User: The target is a CBS domain-containing protein from Thermodesulfobacteriales.

Target sequence: MKDLTQIKVNEVMSRTLITVDIDTTFEEIIKTFNESKVHALIVIGPGGEFMGVLSHSDVIKGLKEYGPKIFDLVAEDLMYPKPYSIDPNANLKEAAAIMIKNKVHRLLVISSHSGKYIPVGVLSATDIIRVIAGS

Starting binder: QSEFFFSREEREEFAFLLEMEEEEEEEEDEYLSYIPDMYAFIQELMAELEAARAAASNSRRRSRARKRAEIYQMLLNLLREFEREVLRRRQQ

Co-folded model of the target and the binder:
């Protein structure tokens, strides 16, 4: 069993990130998924602030809830708001603690550099489980 | 050294992470159960667009219908991709 305090988030996280604006239409969201082949999008606000995450699961949930009206919706309507985050240099034990405390399956990985916050990845509970099981 | 010993806290953390994974699988099962109806619904919308395109009086209406049909196809692809990824992951 590897010691989770010795493994950094950036060693395990998924690094492919695609962003959309908070007012991106459902049509453009679907185009973005199709073109990028990612399973989740980062939703950003007018000032570049991080507003939420929008996944394939959120599209399916939206289709169930809204039916054809989903084509009138934008990213803000469909996203999971206020994602929890972690620094890429934090360790996996710290990441697990945040997930457990807040009952979330994923964390947005945000690097602070020169006073800016830059999303650099996504870390999931499954990523941590793989490390534990692979020991 | 730490690899040979699990603390009570470490065992509890692992159990909780596994419980979170099980909850995610239950949520995935719910979404999978919706997909056949969603697929049929989107296919009906595509058929309606094809009929409208065939009846269209000008090229601008035909172009709009074609672009919308492409979006519906991309949406069908997303549904299939979600389904494939869940099933593949569970077969491993």
């Amino acid at each position: 069993m590897k010691d989770l305090t010795q493994i950094k988030v950036n060693e395990v996280m998924s690094r492919t990130l695609i962003t959309v604006d908070i007012d991106t239409t459902f049509e453009e969201i679907i185009k973005t998924f199709n073109e990028s082949k990612v399973h989740a999008l980062i939703v950003i606000g007018p000032g570049g602030e991080f507003m939420g995450v929008l996944s394939h699961s959120d599209v399916i949930k939206g289709l169930k809830e809204y039916g054809p009206k989903i084509f009138d919706l934008v990213a803000e309507d469909l996203m999971y708001p206020k994602p929890y985050s972690i620094d890429p240099n934090a360790n996996l034990k710290e990441a697990a603690a945040i997930m457990i405390k807040n009952k979330v399956h994923r964390l947005l990985v945000i690097s602070s550099h020169s006073g800016k916050y830059i999303p650099v990845g996504v870390l999931s509970a499954t990523d941590i489980i793989r490390v534990i099981a692979g020991s | 050294q730490s690899e040979f010993f699990f603390s009570r806290e470490e065992r509890e953390e692992f159990a909780f992470l596994l419980e979170m994974e099980e909850e995610e699988e239950e949520e995935e099962d719910e979404y999978l159960s919706y997909i056949p109806d969603m697929y049929a619904f989107i296919q009906e919308l595509m058929a309606e667009l094809e009929a409208a395109r065939a009846a269209a009086s000008n090229s601008r209406r035909r172009s709009r219908a074609r672009k919308r049909a492409e979006i519906y196809q991309m949406l069908l692809n997303l549904l299939r991709e979600f389904e494939r990824e869940v099933l593949r992951r569970r077969q491993q």

Nothing here is measured: every structure and every effect on binding is a model's prediction.

So if I introduce M38Q+F41W into the binder, does predicted binding go down?

Expert: Yes, it drops sharply, so the starting design remains the baseline. There, binder Met38 rests against target Ile60, Leu63 and Lys64, and binder Phe41 against target Pro68. The candidate cannot be placed reliably, so its contacts are unknown. Polar glutamine may suit this greasy patch poorly, or tryptophan may be too bulky.

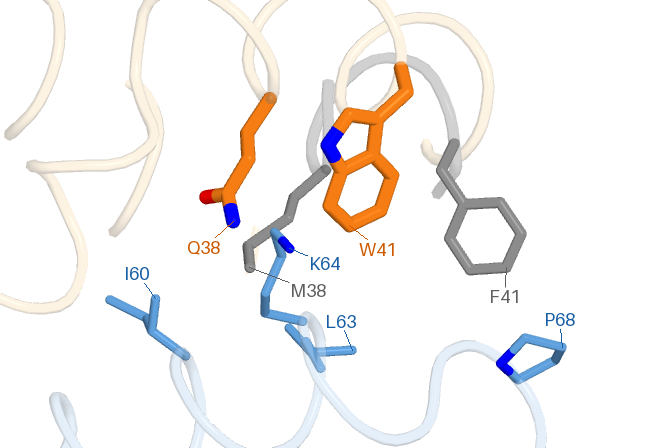
M38Q+F41W overlaid on the baseline's pose, with old side chains gray, new ones orange, and target Ile60, Leu63, Lys64 and Pro68 blue. Dashes in these pictures mark polar contacts in a single prediction; a bond that most other predictions lack is treated as absent in the text.

User: Does E9D+L78F bring about stronger predicted binding than the baseline's?

Expert: No, predicted binding weakens. The shorter Asp9 loses the salt bridge to target Lys93. Phe78 keeps leucine's contacts with target Phe33, His56 and Val59 and adds Ile30 and Ile60, but binder Ile71 and Leu79 lose their hold on those same isoleucines. The ring may be crowding its neighbours, though either mutation could be responsible.

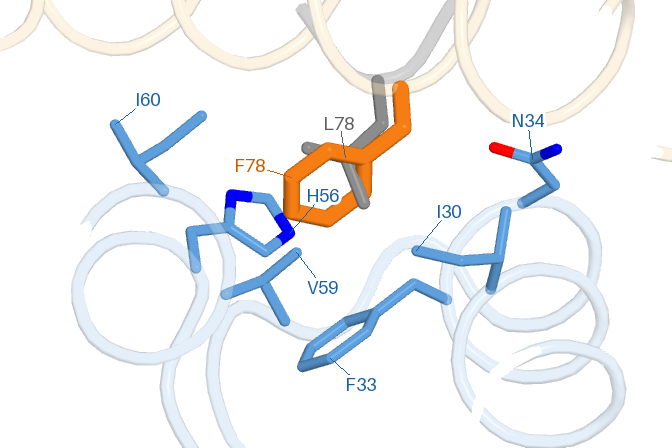
L78F among target Ile30, Phe33, His56, Val59 and Ile60.

User: Pick the word for the predicted binding of E13Q+F82H: stronger or weaker?

Expert: Much weaker, as modelled. Uncharged Gln13 still touches target Ile100 but gives up the salt bridge to Lys93. His82 meets target Ile60 as phenylalanine does, yet is more polar and probably a poorer partner for it. Binder Leu78 also slips off target Val59.

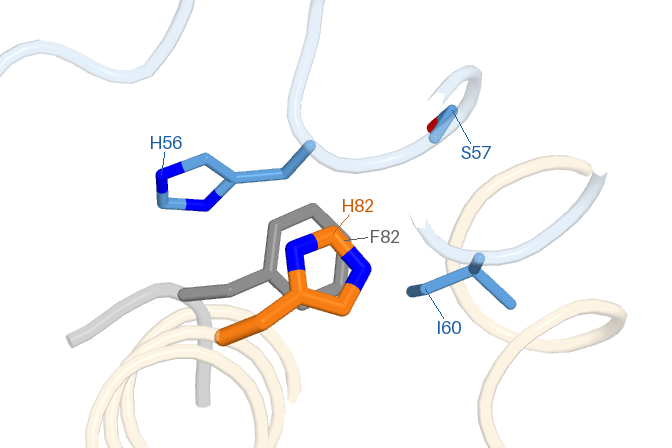
F82H beside target His56, Ser57 and Ile60.

User: Were the binder to carry E23N+F82H, how would it be expected to fare?

Expert: Likely far worse than the baseline. Binder Glu23 only grazes target His105, and Asn23 makes no lasting contact. His82 stays on target Ile60. Despite new hydrogen bonds elsewhere, binder Glu13 loses target Lys93 and binder Leu78 again loses target Val59. Two large setbacks sharing F82H cast suspicion on it, without isolating it.

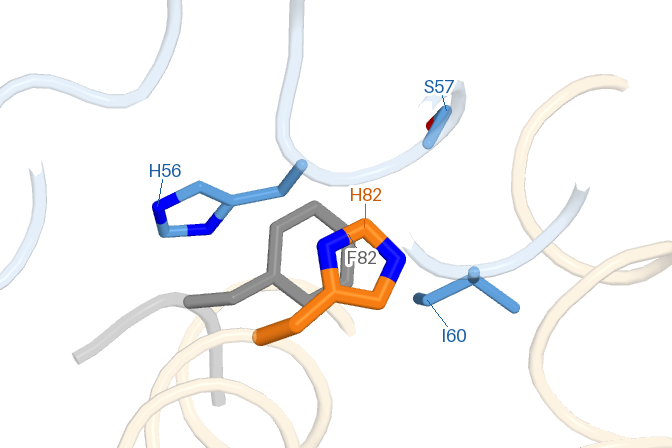
F82H with target His56, Ser57 and Ile60.

User: If I introduce F6L+Y34D, does modelled binding go down?

Expert: Yes, it drops in the model. Binder loop residue 6 leaves target Met1 and merely brushes Ile132. Asp34 retains tyrosine's contact with target Lys64 and adds a salt bridge, but binder Glu13 loses target Lys93 and binder Tyr31 loses target Ser57. An exposed charge pair may be poor compensation for an aromatic ring.

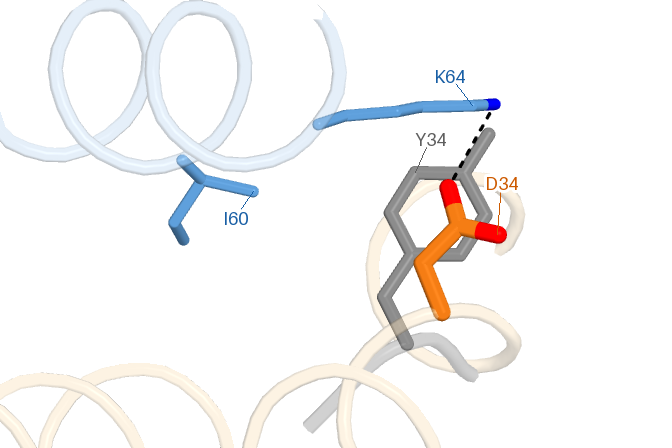
Y34D near target Ile60 and Lys64.

User: Does F6Q+E85D strengthen predicted binding?

Expert: No, it is predicted to match the baseline, which stays. Gln6 lets go of target Met1, while Asp85, on the binder's second helix, keeps touching target His39 and gains a hydrogen bond to it. Either these changes are minor or they cancel.

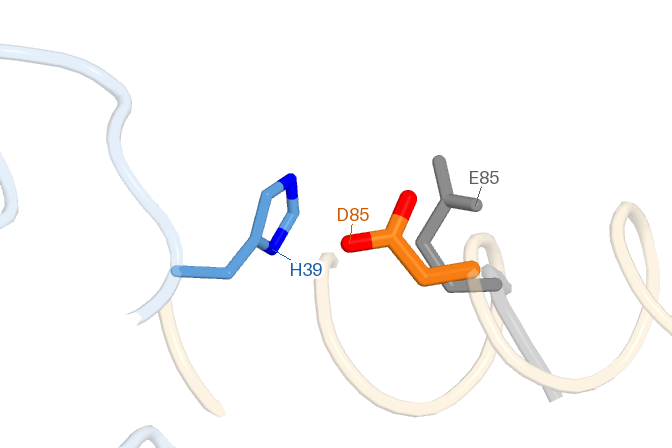
E85D next to target His39.

User: Is E3I+L75K predicted to bind more strongly or more weakly?

Expert: Far more weakly, by the prediction. Binder residue 3 loses target Met1. Leu75 nestles among target Phe26, Ile30 and Leu63, whereas Lys75 turns to Phe71 and forms a salt bridge with Glu27, and the whole pose shifts. A plausible explanation is that this hydrophobic pocket cannot house a charge.

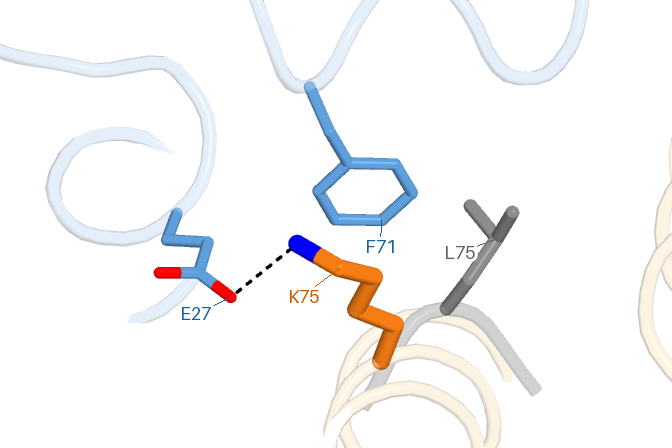
L75K with target Glu27 and Phe71, the old binder overlaid on the new pose.

User: How would a binder with F6Y+E85Q be expected to fare?

Expert: Likely on par with the baseline, which is kept. Tyr6 loses target Met1, and Gln85 stays against target His39, adding a hydrogen bond. Binder position 85 apparently needs no negative charge, and the loop contact looks dispensable.

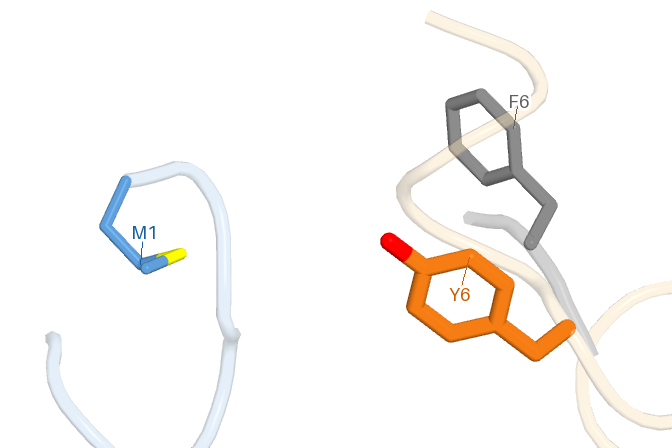
F6Y and target Met1.

User: If I introduce F14Y+F16A, does predicted binding go down?

Expert: No, it goes up in the model, making this the new baseline. On the binder's first helix, Tyr14 keeps phenylalanine's contact with target Ile132, and little Ala16 still reaches target Ile100. Binder Tyr31 picks up target Lys61. Trimming a partly exposed ring may help, but the contacts do not clearly explain the gain.

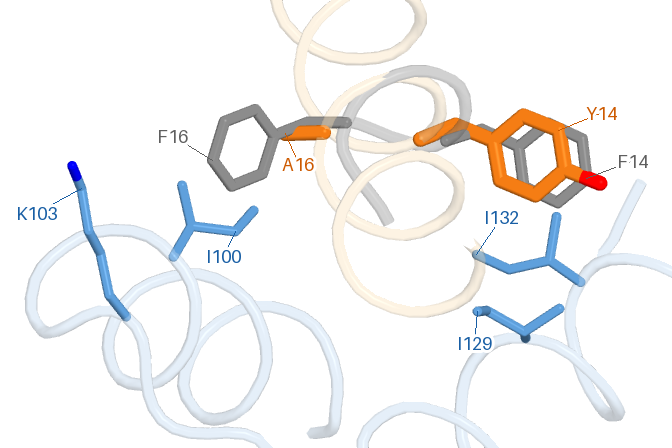
F14Y+F16A with target Ile100, Lys103, Ile129 and Ile132.

User: Does E24Y+M38L bring about stronger predicted binding than this baseline's?

Expert: Yes, stronger binding is predicted, and both mutations carry forward. Tyr24 stays against target His105 and replaces glutamate's salt bridge to Arg106 with a hydrogen bond. Leu38 drops target Lys64 but keeps Ile60 and Leu63, which suit its nonpolar side chain. Binder Glu21 also gains a hydrogen bond to target Thr126. The mutations' separate effects are unknown.

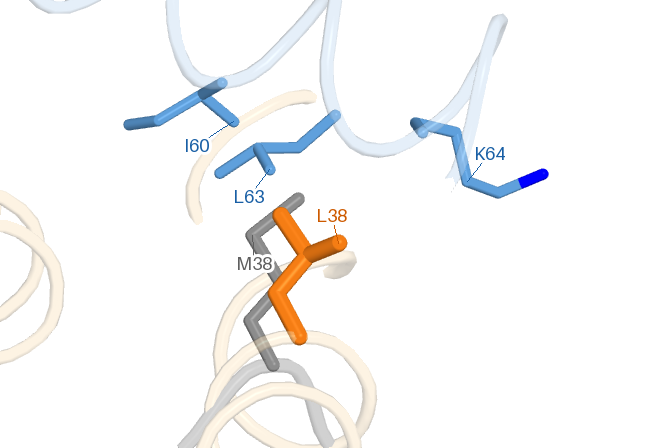
M38L beside target Ile60, Leu63 and Lys64.

User: Which word fits the modelled binding of M20V+F41M: stronger or weaker?

Expert: Stronger, as modelled, so this becomes the baseline. Val20 trades target Met99 and Ile100 for Lys103, and Met41 keeps target Gly67 but releases Pro68. Neighbours fill in: binder Leu17 reaches target Met99, and binder Leu45 reaches target Pro68. Slimmer side chains may let the helix settle better, although binder Arg68 loses its salt bridge to target Glu27.

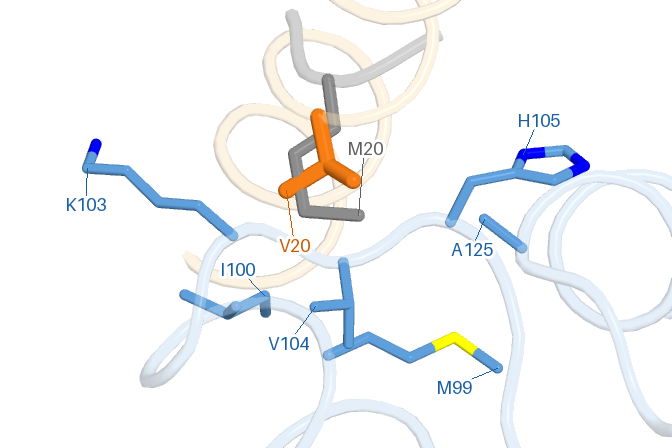
M20V near target Met99, Ile100, Lys103 and His105.

User: Were the binder to carry R68H+A69I, what is the prediction?

Expert: Likely level with the baseline, so neither is adopted. His68 loses arginine's contact with target Phe71, and binder residue 69 has no stable target contact as alanine or isoleucine. Both positions seem peripheral.

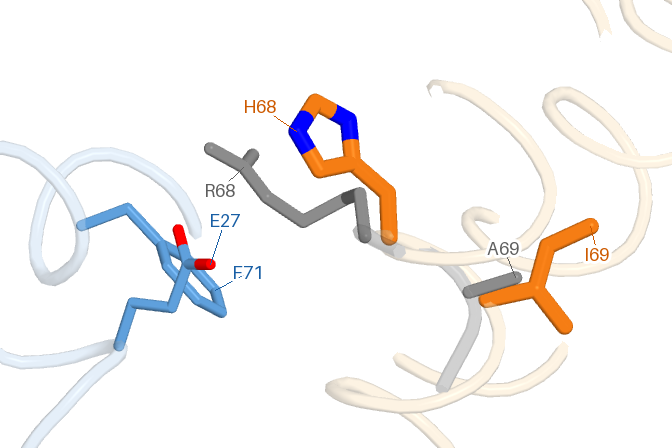
R68H+A69I with target Glu27 and Phe71.

User: If I introduce E10T+I71T, does computed binding fall?

Expert: No, it holds steady in the model, and the baseline stands. Binder residue 10 goes from skimming target Met1 to resting on Ile132. Thr71 loses target Lys31 but keeps Glu27, Ile30 and Phe71. This partly polar rim seems to accept threonine, which is branched like isoleucine.

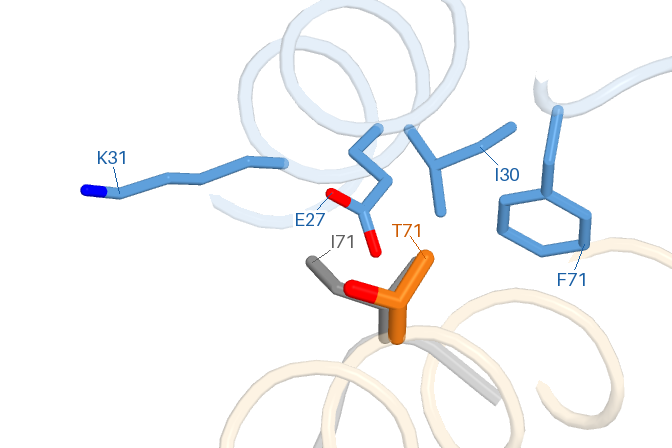
I71T among target Glu27, Ile30, Lys31 and Phe71.

User: Does F5G+E81D give stronger predicted binding?

Expert: No, the prediction matches the baseline, which stays. Binder residue 5 has no lasting target contact either way. Glu81 hydrogen-bonds to target His39 and leans on His56, while the shorter Asp81 scarcely reaches His56. Binder Glu85 also loses its hydrogen bond to target His39, suggesting these polar links contribute little.

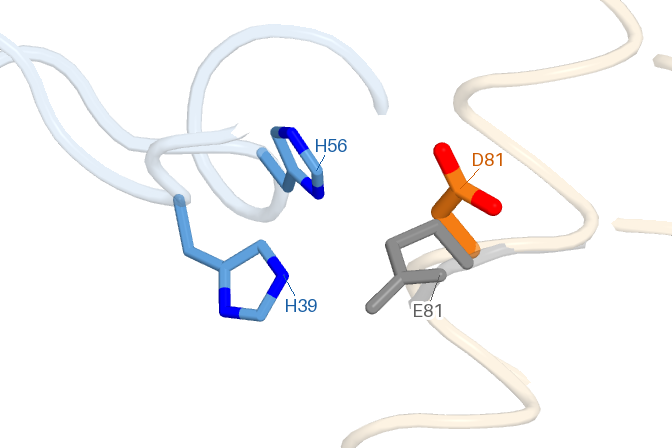
E81D beside target His39 and His56.

User: Stronger or weaker predicted binding for Y72I+L75V?

Expert: Neither: it is computed to be about equal, leaving the baseline unchanged. Ile72 takes over tyrosine's contact with target Phe71, and Val75 keeps target Phe26, Ile30 and Leu63. Unlike lysine, valine preserves the nonpolar character this pocket appears to need.

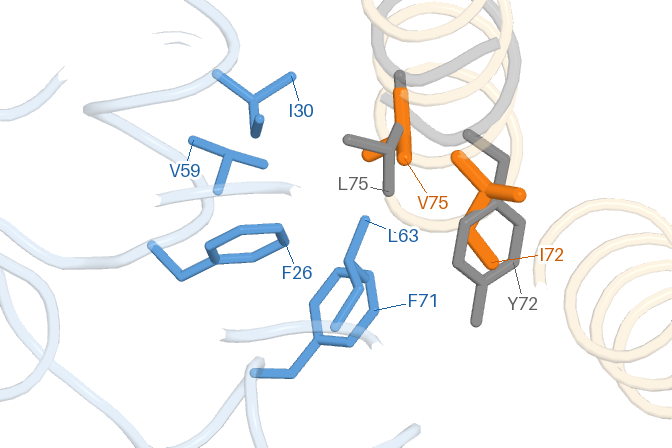
Y72I+L75V with target Phe26, Ile30, Leu63 and Phe71.

User: How would E23A+M74F be expected to fare?

Expert: Likely as well as the baseline, which remains. Ala23 gives up only a glancing contact with target Lys103. Phe74 lies against target Ile30, Lys31 and Asn34 just as methionine does, so there seems to be room for a ring but no evident reward.

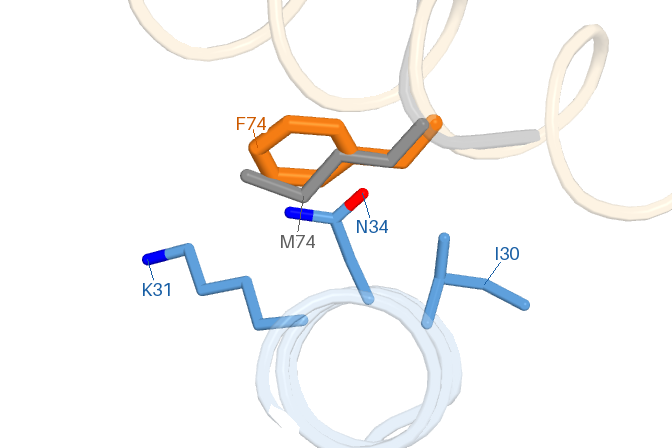
M74F against target Ile30, Lys31 and Asn34.

User: If I introduce I42M+L75V, does predicted binding go down?

Expert: No, it is predicted to hold steady, so the baseline stays. Binder residue 42 hardly meets target Leu63 as either side chain, with methionine also brushing Phe71. Val75 again retains target Phe26, Ile30 and Leu63, supporting the idea that a smaller hydrophobic residue suffices.

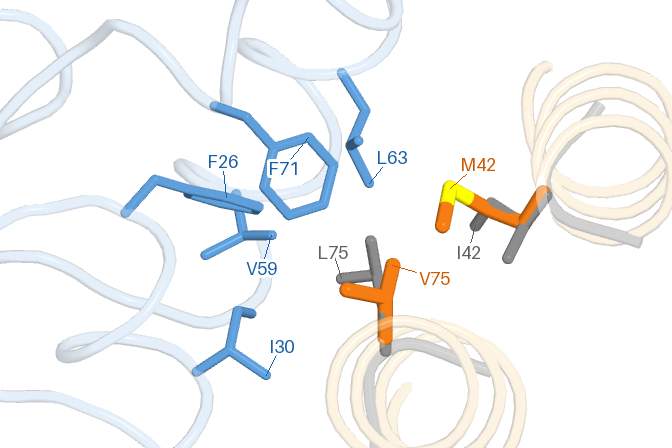
I42M+L75V with target Phe26, Ile30, Leu63 and Phe71.

User: Does E21S+E81D bring about stronger modelled binding?

Expert: No, modelled binding matches the baseline, and neither is kept. Ser21 loses glutamate's hydrogen bonds to target His105 and Thr126, and only skims Thr126 and Ile129. Asp81 again loses target His39. These hydrogen bonds may be worth little because water can replace them.

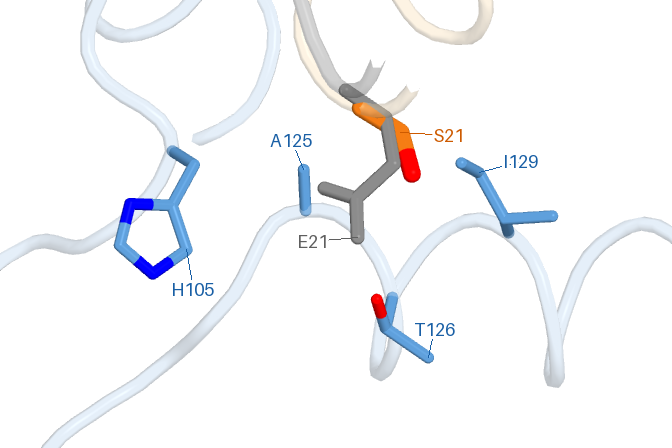
E21S near target His105, Thr126 and Ile129.

User: Which design comes out best overall?

Expert: The one carrying F14Y+F16A+M20V+E24Y+M38L+F41M. It is predicted to bind far better than the starting design, with a confidently modelled interface.

Final sequence: QSEFFFSREEREEYAALLEVEEEYEEEEDEYLSYIPDLYAMIQELMAELEAARAAASNSRRRSRARKRAEIYQMLLNLLREFEREVLRRRQQ

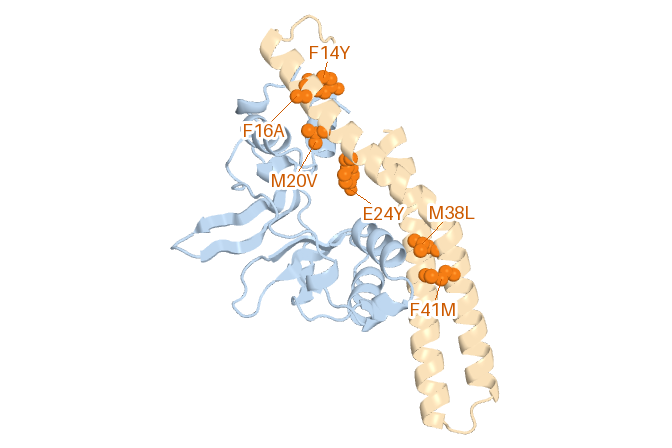
The final complex, target pale blue and binder pale orange, with side chains that differ from the start as orange spheres.

User: What does this target want from a binder?

Expert: The predictions favor nonpolar coverage of two patches, though paired mutations make each position's role an inference. Binder Leu38, Leu75 (or valine), Leu78 and Phe82 cover the patch around target Ile30, Ile60 and Leu63, flanked by binder Tyr31, Tyr34 and Met41. Binder Tyr14, Leu17 and Leu18 cover the patch around target Met99, Ile100, Ile129 and Ile132.

Around these, the predictions favor small side chains at binder positions 16 and 20, Tyr24 facing target Arg106, and Glu13 paired with target Lys93. Binder positions 21, 81 and 85 accept other polar residues.

They argue against charge at binder positions 34 and 75, polar replacements at 38 and 82, extra bulk at 41 and 78, and giving up salt bridges to target Lys93.